Designing a minibinder against Oribacterium RecX

The starting design was a 68-residue minibinder with three helices, set against the regulatory protein RecX from an unclassified Oribacterium.

Target sequence: MKTLDDLLKDYPQEVSKYNMDPGKMTEHDKLLNRCKERCLYLLEQSAKTESRIREKLVKSGKYDEDIIDEAIDFLKKYDYINDLRFAQQLIKQYSGTKSLREIEQKLYQRGVEKRCIKAAISSFKENEELSGDMEMKAVKAAIRKKYKDTSCLSPDEKRKLYASLMRKGFSYRLVSKALSIDEDYD

Starting binder sequence: SPPRADFGNPELDAVFEEHAAELASLSGKLFRAALEHLVRELAGRMSDSELVEFVRAMIAERRRARSR

The two are predicted to dock like this:
């Protein structure tokens, strides 16, 4: 991807000018710019949700609430944070190894609002073939963590396996299908 | 009133009008970062010459805003 320097190679007089600060800044503007710069630094380390950025800024004790609100609005406007995108990426990361309930719990723990979590899950489920394949992959992975071969489970062991997987959020139908398919070749 | 531009491309004009005043108020680091973000978002839809014109217009508007 081209940098501003690359793009402006034929205009060297412009290259040095975009790094200069404005000539006059109020104390509010200085603090706001400092807050925004801190946010970008934090985001370079890892993707973060709005609530986690806010938590970090509040905990620092350096910024008033209005400054934090303005900085967060800037981050959202320029797409440095986007909780829906964060949720969609985390779903992609885990959909083949975790149940959707487990993923929802992870998103909640990361500070994503419930409405946004539901929107991300609904978006994932719109592709019924992909989401079904990934859920099947996840339940099979969970089964294999407990048993390498399910063909020899006692009735009691099967009941315990069903209970465990349903507690993780896999449906009875999905677990039953996975146990039937698990006896077949790939 | 908001800064205006006529790049011959209404989408590019709209992006400039939406962002120019806010970017002009940023520190140099933030201006660079935000402008690079906008360029990345536009790169698939705009030619390099359109992007150069846009970037130069953003820098020029920032200079005007700094004068008072």

The binder's first helix lay against target K77 and Y78. Its second ran across the site, touching target L4, Y18, E37 and Y78, while its third followed the target's N-terminal stretch from K2 to P22. Every structure and binding effect described here was computed, not measured. Swaps always name binder residues, and each design was built on the running best and compared with it. Only swaps in a new running best were carried forward.

The first design was L26M/E36M/I59L. Binder L26, in the loop before helix 2, had touched target F74, E36 in helix 2 had met target L4, and I59 in helix 3 had rested on target E14 and Y18. The swaps were predicted to weaken binding greatly. No reliable pose emerged, and the loss could not be traced to one position.

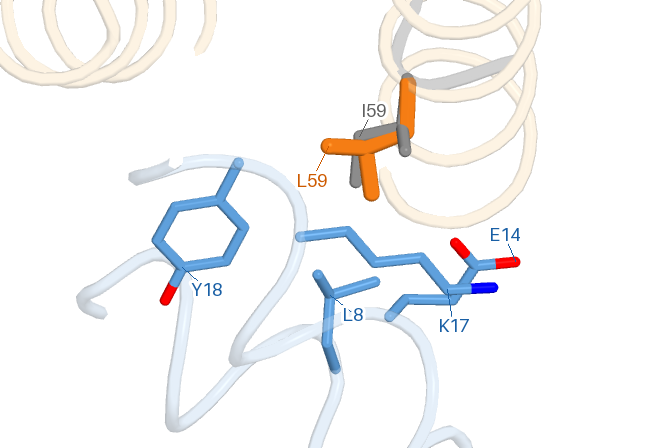
I59L laid onto the earlier pose near target L8, E14, K17 and Y18, with the old side chain gray, the new one orange and target residues blue. Throughout, dashed lines are the polar contacts of just the one model drawn; only those that persist from model to model count as bonds in the text.

In H19K/L51I/R66H, the histidine in helix 1 had hydrogen-bonded to target Y78. In helix 3, the leucine had touched target L7, and the arginine target P22 and the D21 backbone. This design was inferior by the score. Binder K19 and I51 only grazed the target, and H66 kept its contact with target P22 but lost the backbone hydrogen bond. Several small losses probably added up.

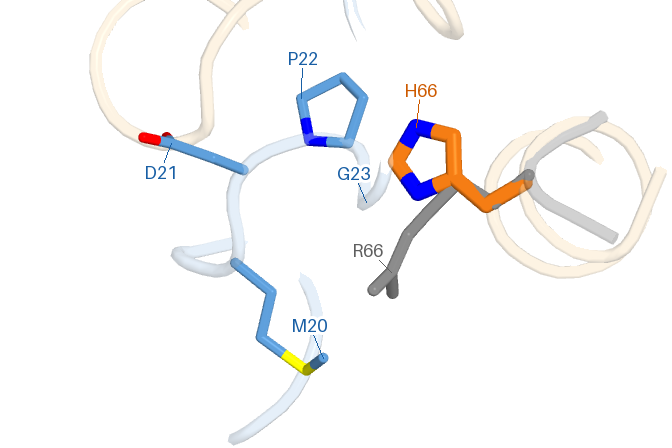
R66H beside target M20, D21, P22 and G23.

K29L/F31T/R40H changed helix 2 residues that had rested on target E37, Y18 and M1, respectively. Affinity was expected to fall sharply. The binder could not be placed with confidence; one possible cause was that threonine could cover much less of the target tyrosine than phenylalanine had.

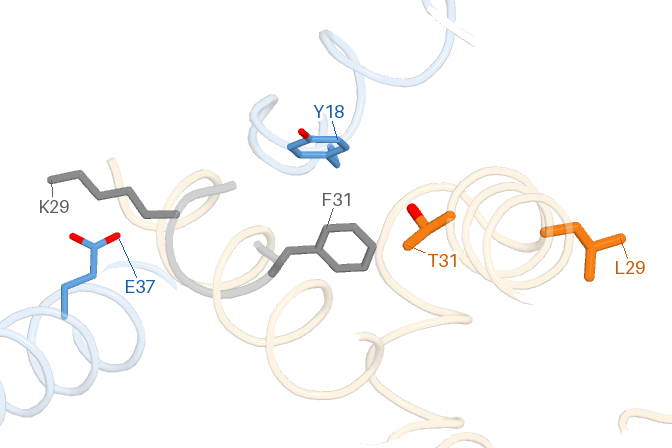
K29L/F31T laid onto the earlier pose, with target Y18 and E37.

Next came L23V/R32H/R63M, one swap per helix. Binder L23 had touched target Y78, R32 had formed a salt bridge with target D5 and a hydrogen bond with target Y18, and R63 had sat against the like-charged target K17. The combination was predicted to be damaging. Its pose was uncertain, though shorter side chains at binder positions 23 and 32 may have cost more than relief of the repulsion gained.

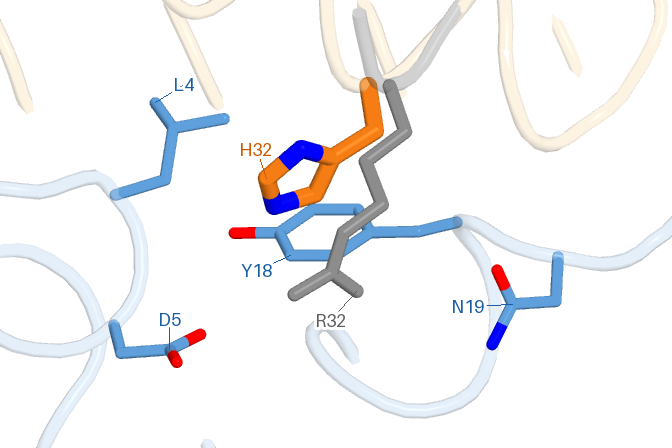
R32H with target L4, D5, Y18 and N19.

In E18W/L30G/I59Y, binder E18 in helix 1 had only brushed target K77, whereas L30 in helix 2 had nestled among target N33, K36, E37 and L40. Binder I59 had lain on target E14 and Y18. The design was far inferior by the score and gave no dependable pose. Glycine plausibly left a hollow where the leucine had been, though the two new aromatic rings may also have hurt.

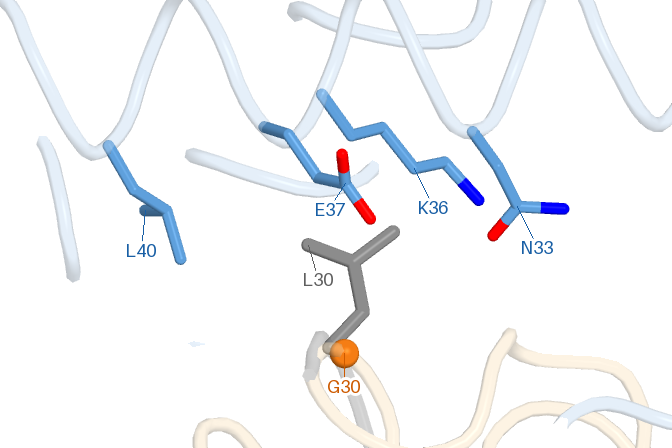
L30G laid onto the earlier pose, with target N33, K36, E37 and L40.

G28V/K29P altered the start of helix 2, where the glycine backbone had hydrogen-bonded to target D21 and the lysine had leaned on target E37. The pair was predicted to strengthen binding and became the running best. Valine lay against target N19 and D21, proline kept the lysine's contact, and helix 3 gained packing, although binder R32 lost its hydrogen bond to target Y18. Valine may have supplied useful surface, while proline, which often suits a helix's first turn, may have steadied the backbone.

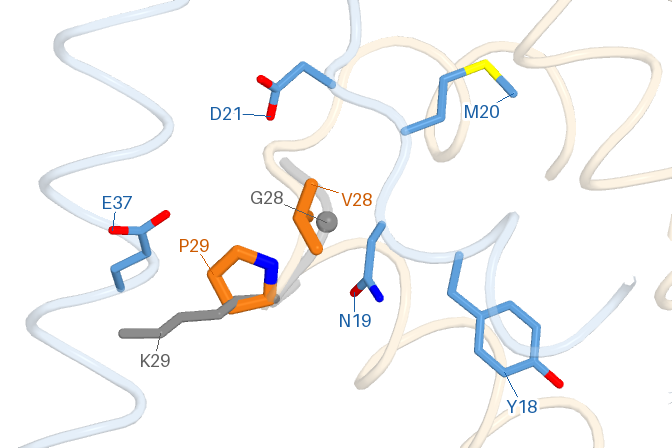
G28V/K29P with target Y18, N19, M20, D21 and E37.

S27A/L35S replaced a loop serine that had touched target N33 and hydrogen-bonded to target E37, along with a helix 2 leucine that had met target L4. These swaps were expected to reduce affinity severely. No trustworthy pose was found. Losing the serine hydroxyl, making a hydrophobic contact polar, or both could have been responsible.

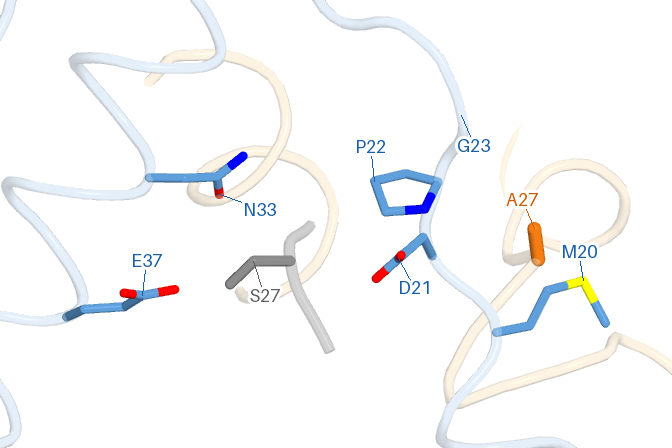
S27A laid onto the earlier pose, with target M20 to G23, N33 and E37.

Before V28L/E36V/R66N, binder V28 had rested on target N19 and D21. Binder E36 had touched target T3 and L4, and binder R66 target M20, P22 and G23; each also hydrogen-bonded to the target backbone. The design was predicted to be highly damaging. Leucine retained only target N19, valine only target L4 and asparagine only target P22. Both hydrogen bonds disappeared and helix 3 lost further packing, suggesting a general loosening.

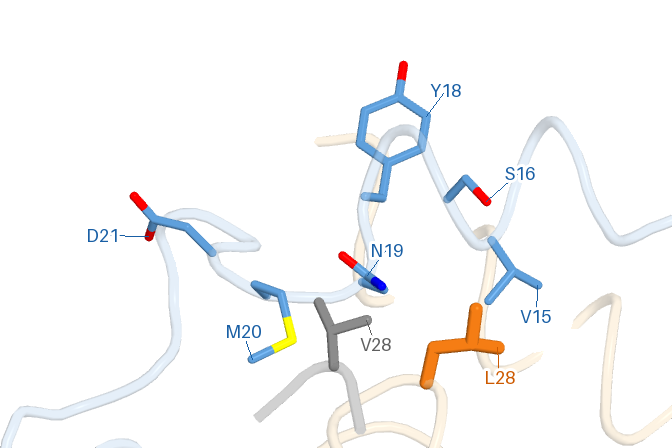
V28L with target V15, S16 and Y18 to D21.

V28I/P29S/R32Q changed three residues early in helix 2. The valine had met target N19 and D21, the proline target E37, and the arginine target Y18. Predicted binding weakened greatly. Serine gained a hydrogen bond to target E37 and glutamine reached target L4, but isoleucine made no lasting contact and helix 3 again shed packing. The new hydrogen bond apparently could not make up for the lost surface, or perhaps for proline's rigidity.

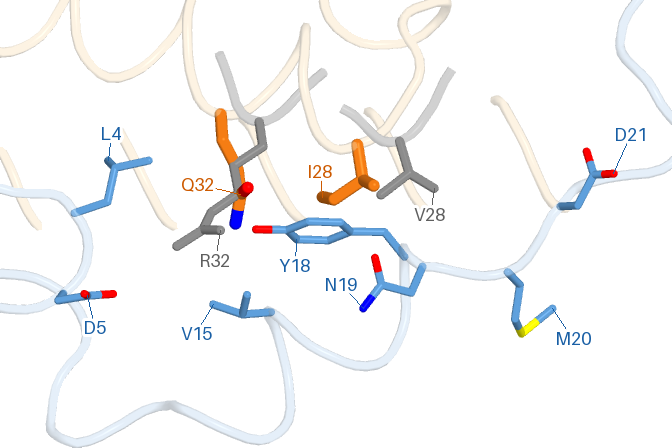
V28I/R32Q with target L4, D5, V15 and Y18 to D21.

F31Y/L35E/L38V concerned the hydrophobic face of helix 2, whose residues had touched target Y18, L4 and Y78, in that order. By the score, it was much inferior to the running best. The binder adopted a different pose, with tyrosine on target M25, valine on target Y18 and glutamate without a stable partner. A charge on this face may have disfavored the earlier arrangement, but no swap was tested alone.

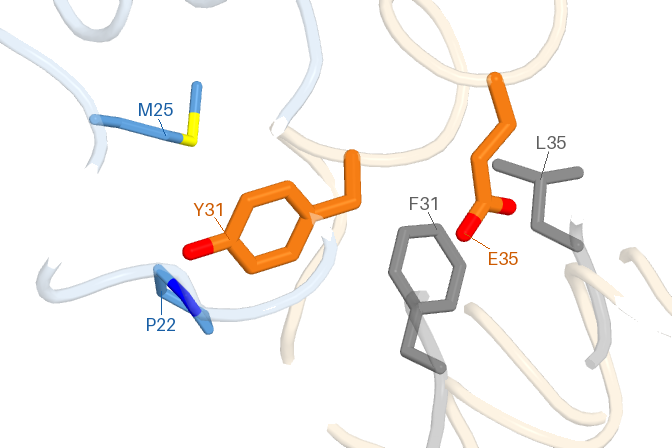
F31Y/L35E with target P22 and M25, the old binder laid onto the new pose.

L30V/R32W/H37P also lay within helix 2. The leucine had sat among target N33, K36, E37 and L40, and the arginine against target Y18. The histidine had touched target Y78 and D79, hydrogen-bonding to the former's backbone. This set was expected to enhance affinity and became the running best. Tryptophan spanned target L4, L8, K17 and M20, valine met target K36, E37 and F74, and proline stayed against target Y78. Binder V28 and F31 also gained target M20, while a few other contacts lapsed. The broad indole ring was a plausible source of the gain, although its contribution was not isolated.

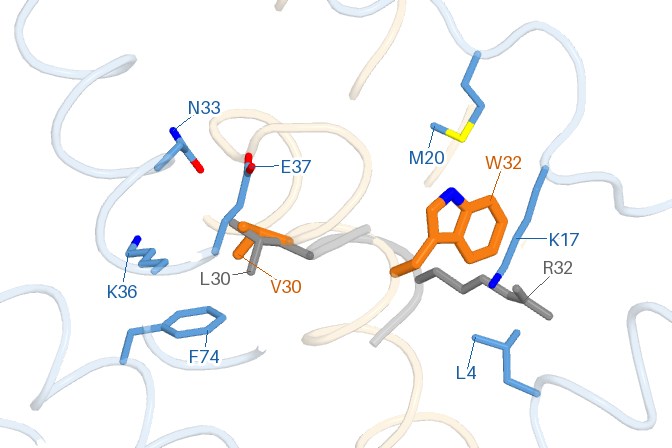
L30V/R32W with target L4, K17, M20, N33, K36, E37 and F74.

In E22V/L51D, the helix 1 glutamate had formed a salt bridge with target K77 and a hydrogen bond with target Y78, while the helix 3 leucine had lain against target K2 and L7. A large loss of affinity was predicted, and the pose was left unresolved. Valine could make neither polar bond, and aspartate was probably a poor neighbor for the target leucine.

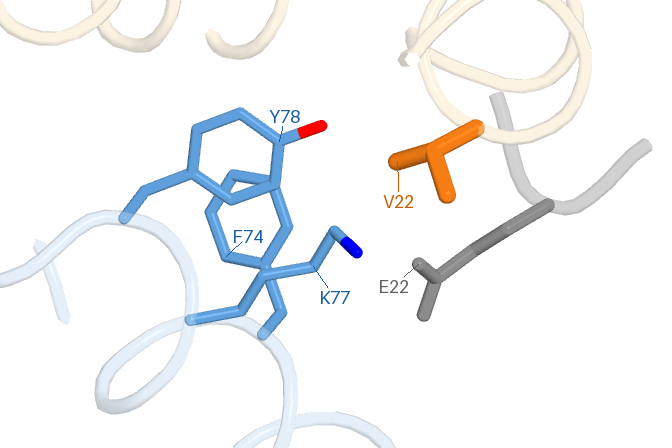
E22V beside target F74, K77 and Y78.

S25G/E41R/S49A placed one swap in each helix. Binder S25 had just grazed target M25 and N33, and the other two residues had no persistent contact. The design was superior by the score and became the running best. Contacts at all three positions stayed as they were, so they did not explain the gain.

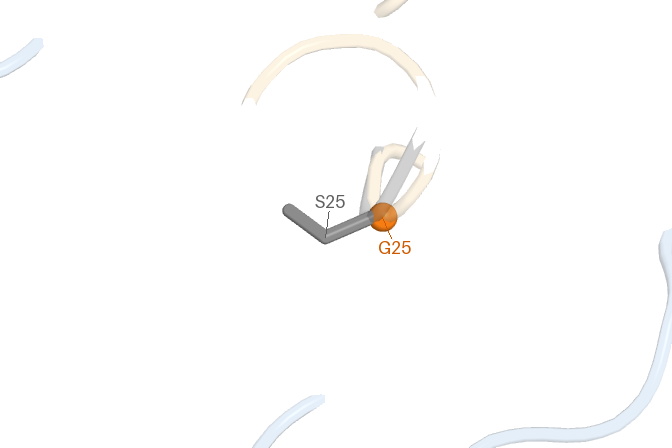
S25G, with no target residue near enough to be drawn.

For L23F/A43M/L51G, binder L23 had leaned on target Y78, the loop residue A43 on target M1 and K2, and binder L51 on target K2 and L7. The swaps were predicted to weaken binding markedly. The pose shifted, leaving phenylalanine only skimming target Y78 and the other two without stable contacts, and binder D48 parted from target Y11. Removing the leucine side chain or crowding the loop may have unseated this end of the binder.

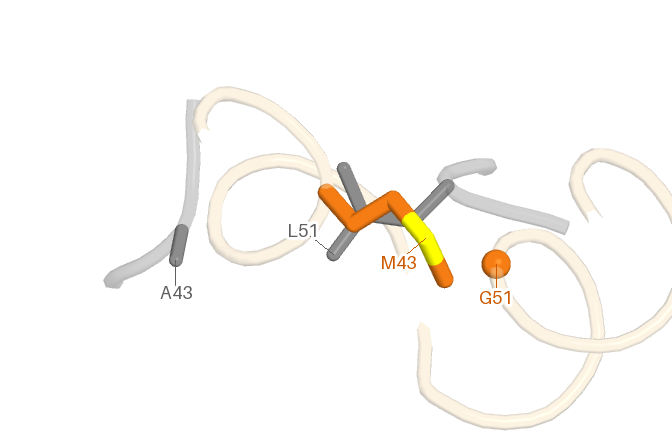
A43M/L51G, the old binder laid onto the new pose, with no target residue near enough to be drawn.

E22Q/R56K exchanged the glutamate bonded to target K77 and Y78 and a helix 3 arginine that had rested on target E14. The pair was expected to reduce affinity. Glutamine hydrogen-bonded to both of the glutamate's partners but lost the salt bridge, whereas lysine formed one with target E14 and touched target V15. The charge at binder position 22 may have mattered more than the new pairing, though other contacts changed too.

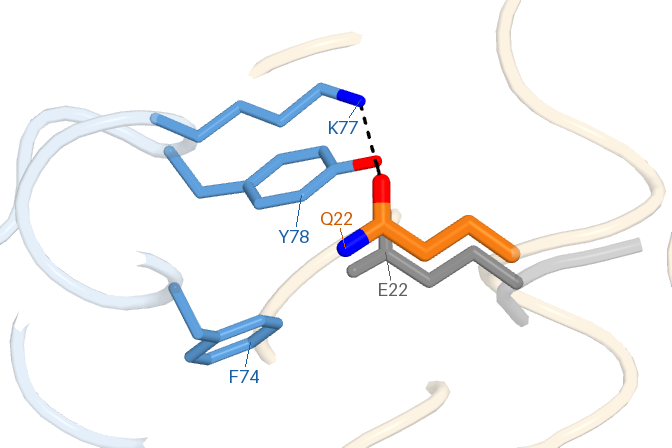
E22Q beside target F74, K77 and Y78.

In E22N/L23F/V52T, the glutamate had engaged target K77 and Y78, the leucine target Y78, and the helix 3 valine target Y11, E14 and V15. This design was far inferior by the score. Asparagine scarcely reached target K77, phenylalanine lay on target Y78, and threonine kept only target Y11. A short, neutral residue at binder position 22 and a more polar one at 52 were likely contributors.

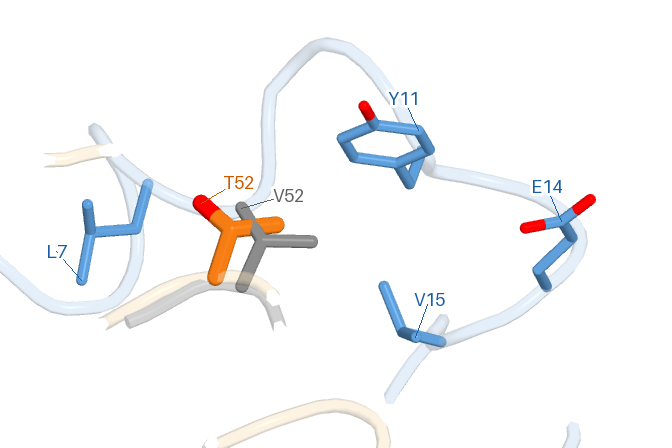
V52T with target L7, Y11, E14 and V15.

E22V/L26K/A34L replaced the same glutamate, the loop leucine on target F74, and a helix 2 alanine tucked against target F74 and Y78. The combination was predicted to be very damaging, and no reliable placement was obtained. Beyond the lost salt bridge, lysine may have brought charge onto an aromatic patch, and leucine may have been too large for the alanine's space.

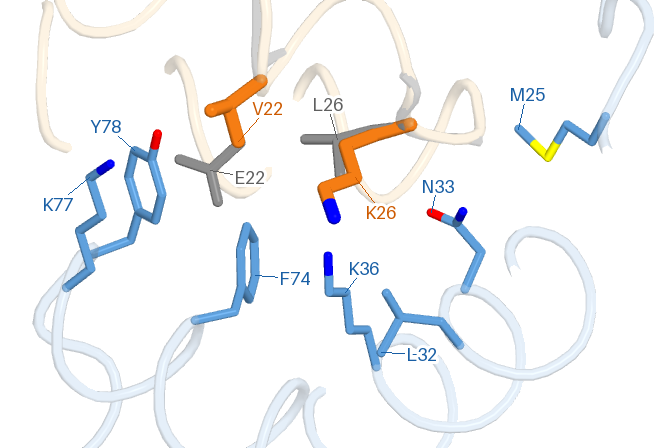
E22V/L26K laid onto the earlier pose, with target M25, L32, N33, K36, F74, K77 and Y78.

The overall best design carried S25G/G28V/K29P/L30V/R32W/H37P/E41R/S49A. It was far superior to the start by the score, and its interface was predicted with confidence.

Final binder sequence: SPPRADFGNPELDAVFEEHAAELAGLSVPVFWAALEPLVRRLAGRMSDAELVEFVRAMIAERRRARSR

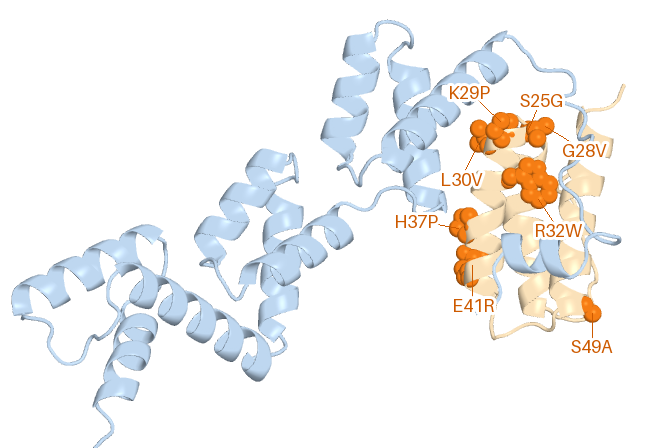
The whole final complex, with the target pale blue, the binder pale orange and side chains that differ from the start as orange spheres.

The predictions favored a binder that covered two regions of RecX. Around target F74, K77 and Y78, they favored binder leucines at 23, 26 and 38, a small alanine at 34, a hydrogen-bonding histidine at 19 and glutamate at 22. Every design that replaced this glutamate was inferior by the score. Nearby, at target N33 and E37, the favored arrangement was a serine hydroxyl at binder position 27, with compact proline and valine at 29 and 30.

Along the target's N-terminal stretch, the predictions favored a large aromatic residue at binder position 32, supported by valine at 28 and 52, phenylalanine at 31 and leucine at 35 and 51, with arginines at 62 and 66 reaching the target backbone. They disfavored designs that put charge at binder positions 26, 35 or 51, made 35 or 52 polar, or cut 30 or 51 down to glycine. Because swaps always came in groups, these predicted preferences were firmer for the combinations than for any single residue.